Antibody Fv mutants against a bacterial NifU family protein

The Fv covered a mostly helical surface of a bacterial NifU family protein, where nonpolar side chains and tyrosines lay among glutamates, with a loop alongside. The structures and binding outcomes described here all came from computation, not experiment.

Target: MEEKIEKVLETIKPYLMSDGGNIEFIKYENKTVYVKLRGACSHCSLASVTLENIVLETLKYELPEIEKIINVEDEENE

Starting Fv: VH: QVQLVETGGGLVQPGGSLRLSCEASEISFNALFMTWVRQAPGKGLEWVSLISLLGTSSLSDSLKGRFTVSRDNSKNTMNLEMNSLRAGDTAVYYCARDPGRKYSRDTVWGQGTTVTVSS VL: AIQLTQSPSSLSASVGDRVTITCQATHDIGDYLNWYQQKPGKAPKLLIYDTDNLQTGVPSRFSGSGFGTTFTFTISSLQPEDIATYFCHQHENYTWIFGPGTKVEIK

Numbering runs sequentially along each chain. Binder residues are marked VH or VL, and unmarked residues belong to the target. Each mutant was compared with the template, the best design up to that point, which changed only after a predicted gain.

VH L54->E with VH S58->Y gave a predicted loss. The leucine in CDR-H2 had rested against V8, T11 and E62, and the serine had hydrogen-bonded to Y61. The mutant could not be placed reliably, but a carboxylate beside E62 and a bulky ring replacing the serine were both plausible liabilities.

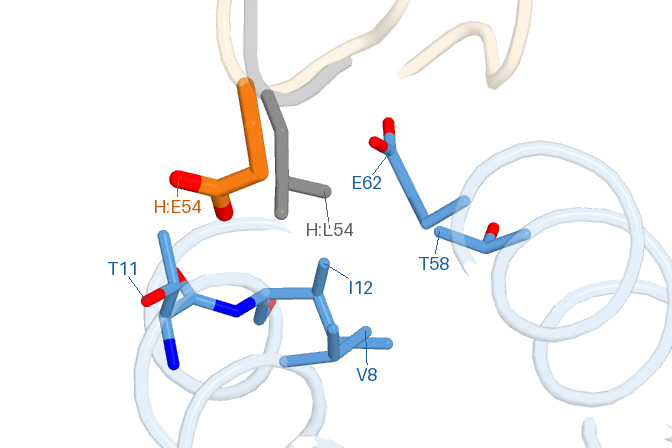
VH L54->E overlaid on the template pose near V8, T11 and E62, with the old side chain gray, the new one orange and target residues blue. Dashes in these pictures mark polar contacts in a single prediction; the discussion ignores those that don't recur across predictions.

VH F29->Q left predicted binding about the same. This CDR-H1 phenylalanine had only grazed H43, so there may have been little to lose, although the mutant's pose was uncertain.

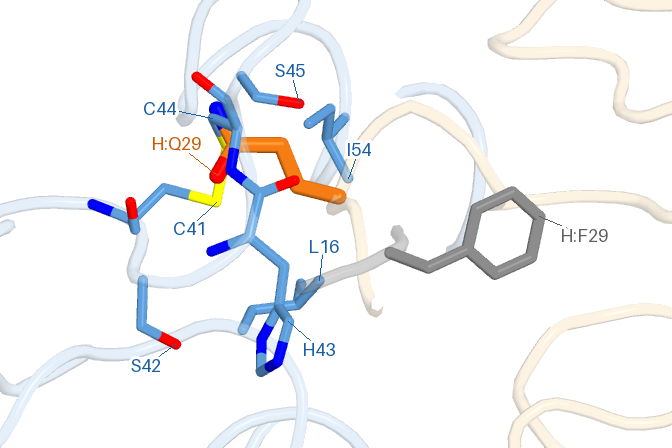
VH F29->Q overlaid on the template pose near L16, H43 and I54.

VH D106->R also made no clear difference to the prediction. The CDR-H3 aspartate had touched L46 and hydrogen-bonded to S48, whereas the arginine made no lasting contact. VH R101 traded a backbone hydrogen bond to E57 for packing, and VH Y103 left V49. The aspartate's contacts seemed dispensable.

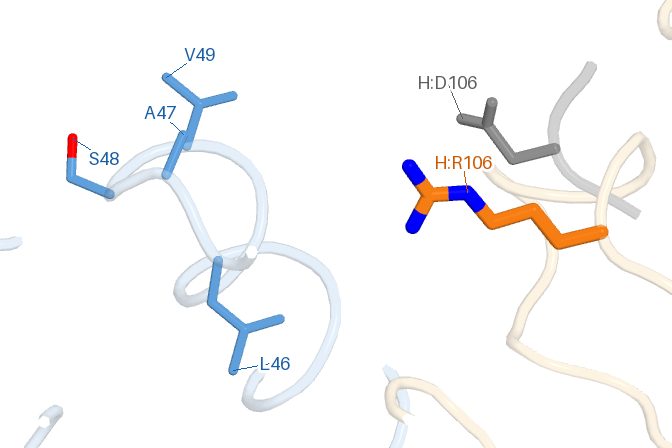
VH D106->R beside L46 and S48.

Combining VH L32->E, VH S58->G and VH R97->K brought a predicted loss. The CDR-H1 leucine had lain against I54, the serine had bonded to Y61, and the CDR-H3 arginine had no stable partner. A charge facing I54 or the missing hydroxyl could have been responsible, but no dependable pose emerged.

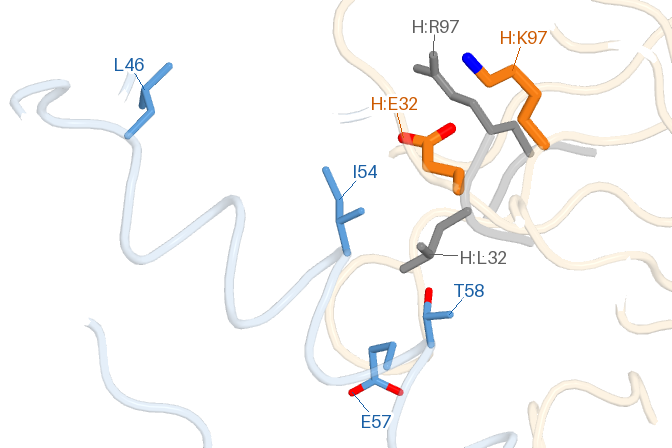
VH L32->E and VH R97->K with L46, I54 and E57.

VH L53->D produced a predicted loss on its own. The CDR-H2 leucine had leaned on Y15. The new pose was unresolved, but a short, charged aspartate would probably cover that ring poorly and be costly to bury.

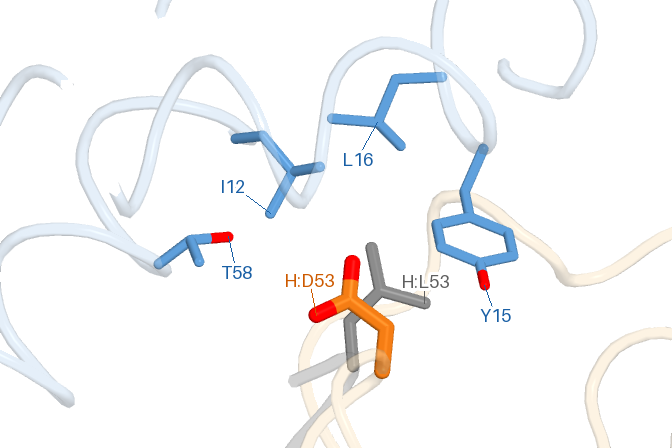
VH L53->D overlaid on the template pose near I12, Y15 and L16.

For VH I27->H, VH T56->Y and VL Y94->K together, the result was a predicted loss. The isoleucine had merely brushed H43, but the CDR-H2 threonine had touched Y61 and bonded to E62. The CDR-L3 tyrosine had met Y61 and hydrogen-bonded to both the side chain and backbone of E57. Without a trustworthy pose, nothing showed whether lysine could pair with E57 instead.

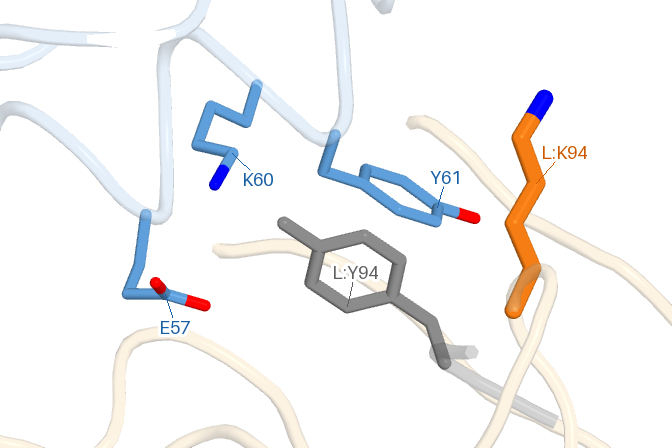
VL Y94->K overlaid on the template pose near E57, K60 and Y61.

VH L32->K led to a predicted loss. The leucine's partner had been I54, and the lysine's placement was uncertain. Both charges had now appeared here in losing mutants, suggesting a preference for a nonpolar side chain.

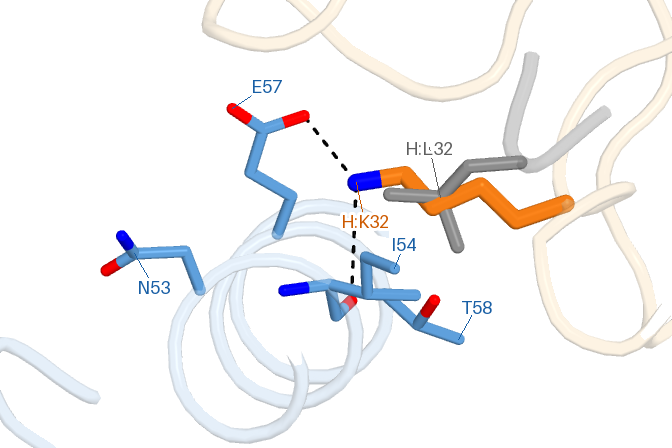
VH L32->K near N53, I54 and E57.

VH S28->Y with VH Y103->W was roughly neutral in the prediction. The CDR-H1 serine had scarcely reached H43, while the CDR-H3 tyrosine had covered S48, V49 and N53 and hydrogen-bonded to N53. The pose was unreliable, and the two effects could have been small or opposed.

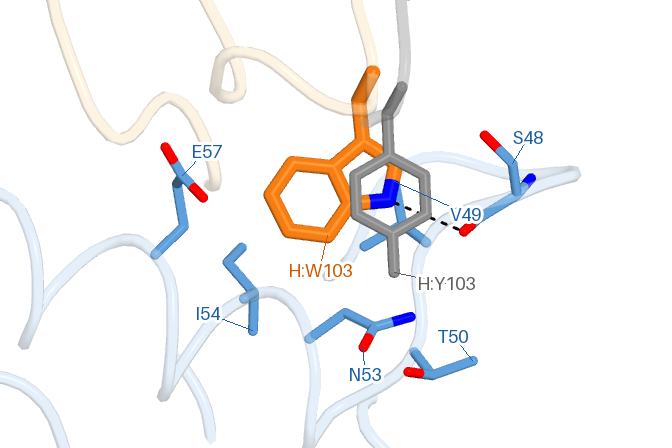
VH Y103->W near S48, V49 and N53.

A predicted loss followed VH S52->L, VH R105->D and VL Y94->N. The CDR-H2 serine had sat against Y61 and bonded to E62, and the CDR-H3 arginine had only skimmed S48. Leucine had no hydroxyl to offer E62, and asparagine was probably too short to span E57 and Y61 as tyrosine had. No firm pose was available to separate these explanations.

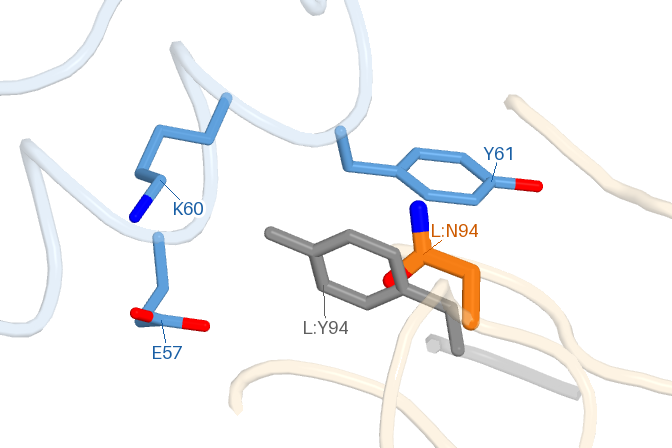
VL Y94->N overlaid on the template pose near E57 and Y61.

Pairing VH L54->S with VH Y103->K resulted in a predicted loss. The mutant's placement was doubtful, but serine offered less nonpolar surface to V8 and T11, and lysine put a charge where a ring had met V49. Either could have hurt.

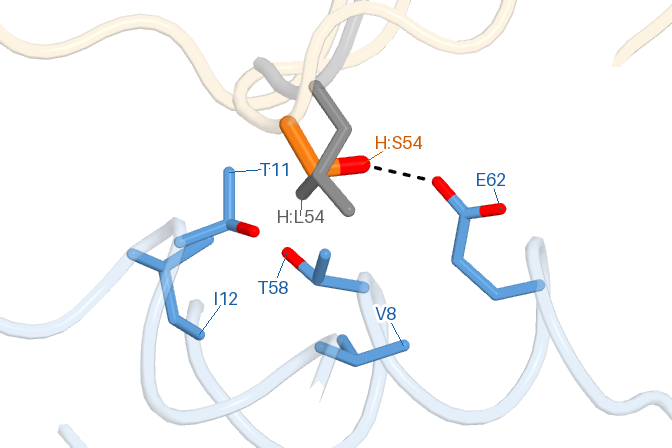
VH L54->S near V8, T11 and E62.

VH Y103->M gave a predicted gain and became the template. The methionine gave up the tyrosine's contacts with S48, V49 and N53, including the hydrogen bond, and settled against I54. A flexible, uncharged chain may have suited this nonpolar spot better than a rigid ring or a lysine.

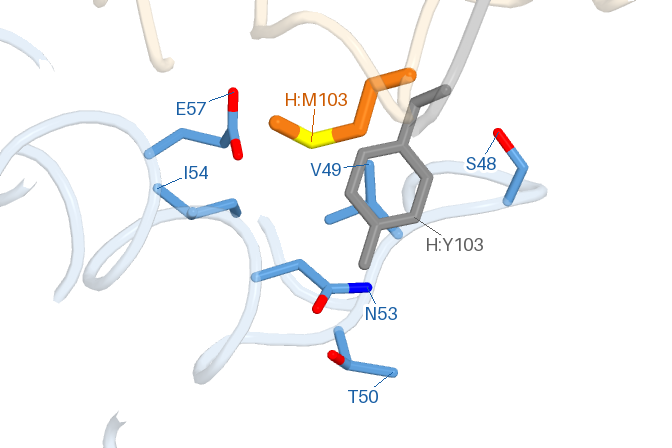
VH Y103->M near V49, N53 and I54.

On that template, VH F33->L with VH L54->Q caused a large predicted loss. The CDR-H1 phenylalanine had lain against E57 and Y61, and the leucine against V8, T11 and E62. No credible pose was found. Losing the ring or putting an amide beside V8 could each have weakened the packing.

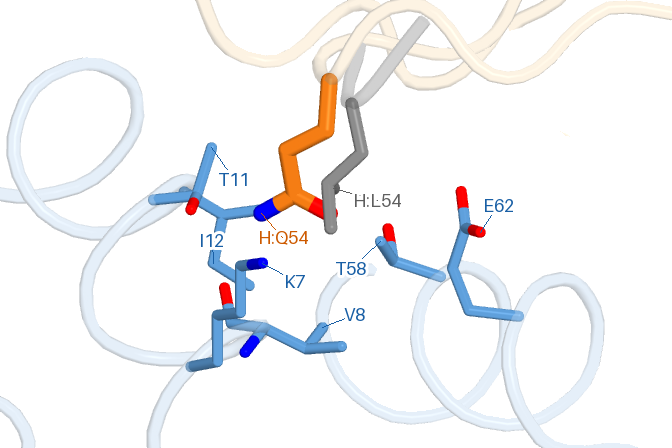
VH L54->Q overlaid on the template pose near V8, T11 and E62.

VH S28->Y, VH D98->G and VH K102->Y delivered a large predicted gain, and all three entered the template. VH Y28 lay against H43, which the serine had hardly reached. In CDR-H3, VH Y102 met N53 and E57 where the lysine had made no lasting contact, while VH G98, like the aspartate, had no stable partner. Elsewhere, VH L32 moved from I54 to I12 and Y15, VH L53 reached T11, and framework residue VH N73 left Y15. The added aromatic surface offered a likely explanation, but no mutation was isolated, and VH S28->Y had earlier been part of a neutral pair.

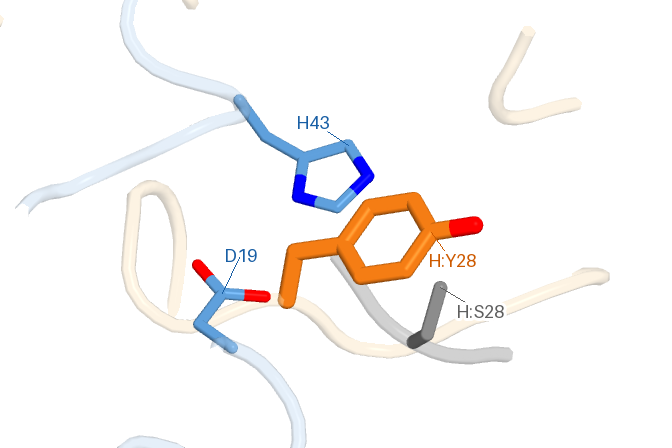
VH S28->Y beside D19 and H43.

VH S52->A with VL Y94->M incurred a large predicted loss. Both new side chains kept their packing, alanine against Y61 and methionine against E57 and Y61, but the hydrogen bonds from the old hydroxyls to E62 and E57 disappeared. VH T56 also lost a backbone bond to Y61. A new backbone bond from VH L54 to E62 and the separation of VH R101 from K60 did not compensate. Packing alone seemed insufficient at one or both sites.

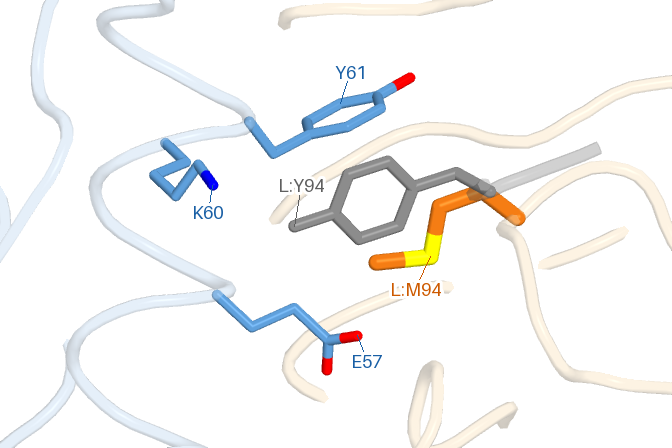
VL Y94->M near E57, K60 and Y61.

With VH R101->P, predicted binding was essentially unchanged, although the pose shifted. The CDR-H3 arginine had touched E57 and made a backbone hydrogen bond to it, but also sat near the like charge of K60. Proline lay against E57 and Y61 instead. VH A31 reached Y15 and VH P99 reached I54, while VH Y102 left N53 and VL Y94 lost its packing with E57 and its bond to that residue's backbone. These changes may have cancelled out.

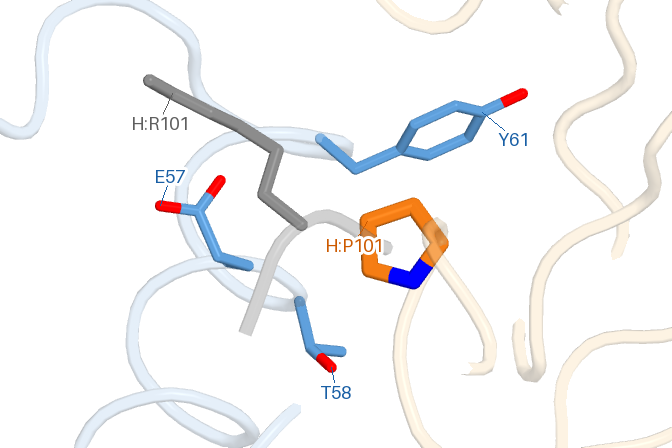
VH R101->P near E57, T58 and Y61, with the template binder overlaid on the new pose.

VH L50->P alone was enough for a large predicted loss. The CDR-H2 leucine had pressed against Y61, which proline hardly reached. VH T56 and VH S58 each lost a hydrogen bond to Y61, and VH R101 lost its packing with E57. Proline probably both removed support for the ring and distorted the neighbouring backbone.

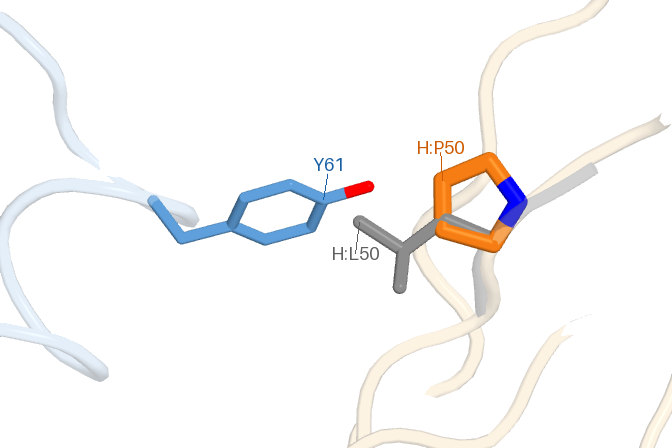
VH L50->P beside Y61.

VL Y49->E with VL Y94->D registered a predicted loss. Framework residue VL Y49 had touched L46, VL Y94 had engaged E57 and Y61, and neither acidic replacement held a contact. VH L32 also left Y15, VH T56 lost its backbone bond to Y61, and VH R101 stopped packing with E57. Both rings were gone, and E57 may have repelled the aspartate.

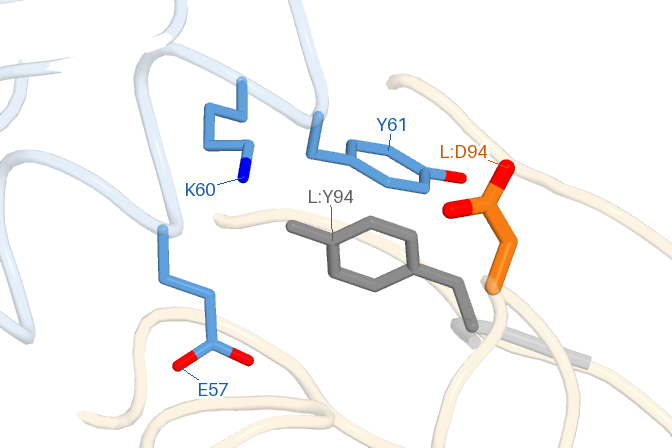
VL Y94->D near E57, K60 and Y61.

VH P99->G with VH R101->P yielded a predicted gain and became the template. Neither proline nor glycine at VH 99 had a stable target partner. VH P101 only grazed E57, giving up the arginine's backbone bond but also removing its charge from beside K60. VH Y102 gained a backbone bond to E57, while VH L32 left Y15 and VL Y94 lost its bond to the E57 side chain. Since VH R101->P alone had been neutral, glycine may have let CDR-H3 accommodate the new proline, though it was never tried by itself.

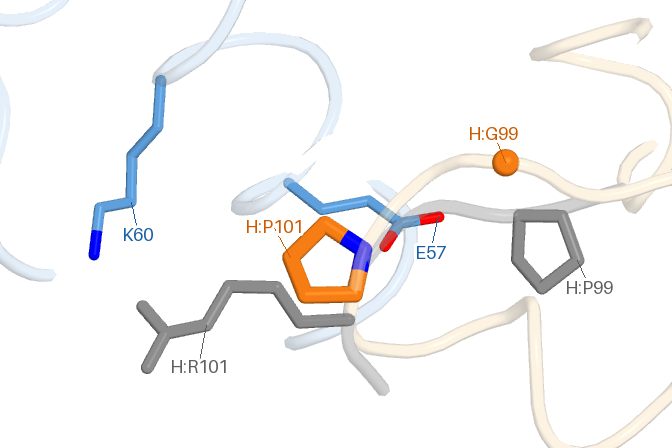
VH R101->P and VH P99->G near E57 and K60.

That mutant was the best design overall, a large predicted gain over the start with a moderately confident interface. It carried VH S28->Y, VH D98->G, VH P99->G, VH R101->P, VH K102->Y and VH Y103->M.

Final Fv: VH: QVQLVETGGGLVQPGGSLRLSCEASEIYFNALFMTWVRQAPGKGLEWVSLISLLGTSSLSDSLKGRFTVSRDNSKNTMNLEMNSLRAGDTAVYYCARGGGPYMSRDTVWGQGTTVTVSS VL: AIQLTQSPSSLSASVGDRVTITCQATHDIGDYLNWYQQKPGKAPKLLIYDTDNLQTGVPSRFSGSGFGTTFTFTISSLQPEDIATYFCHQHENYTWIFGPGTKVEIK

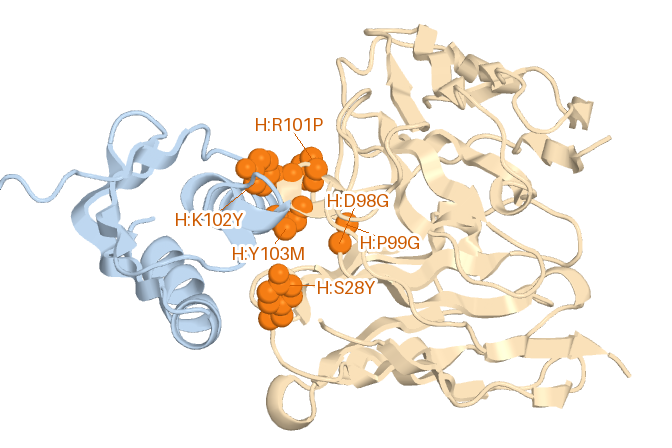
The final complex, with the target pale blue, the binder pale orange and side chains that differ from the start as orange spheres.

The predictions favored a binder that enclosed Y61 and offered hydrogen bonds to E57 and E62. Leucine at VH 50 had the clearest support. Evidence for phenylalanine at VH 33, hydroxyls at VH 52, 56 and 58, and tyrosine at VL 94 came from contacts and combined mutations. The patch of V8, T11, I12 and Y15 suited leucines at VH 32, 53 and 54.

Around V49, N53, I54 and E57, the models favored tyrosine at VH 102 and flexible, nonpolar methionine at VH 103, on a loop with glycines at VH 98 and 99 and proline at VH 101. VH Y28 and VH F29 covered H43, with the phenylalanine also reaching L16, C41, C44 and I54, although its earlier replacement had been neutral. The predictions argued against charges at VH 32 or 53 and proline at VH 50 and, less directly, against polar replacements at VH 54 or giving up the tyrosine at VL 94.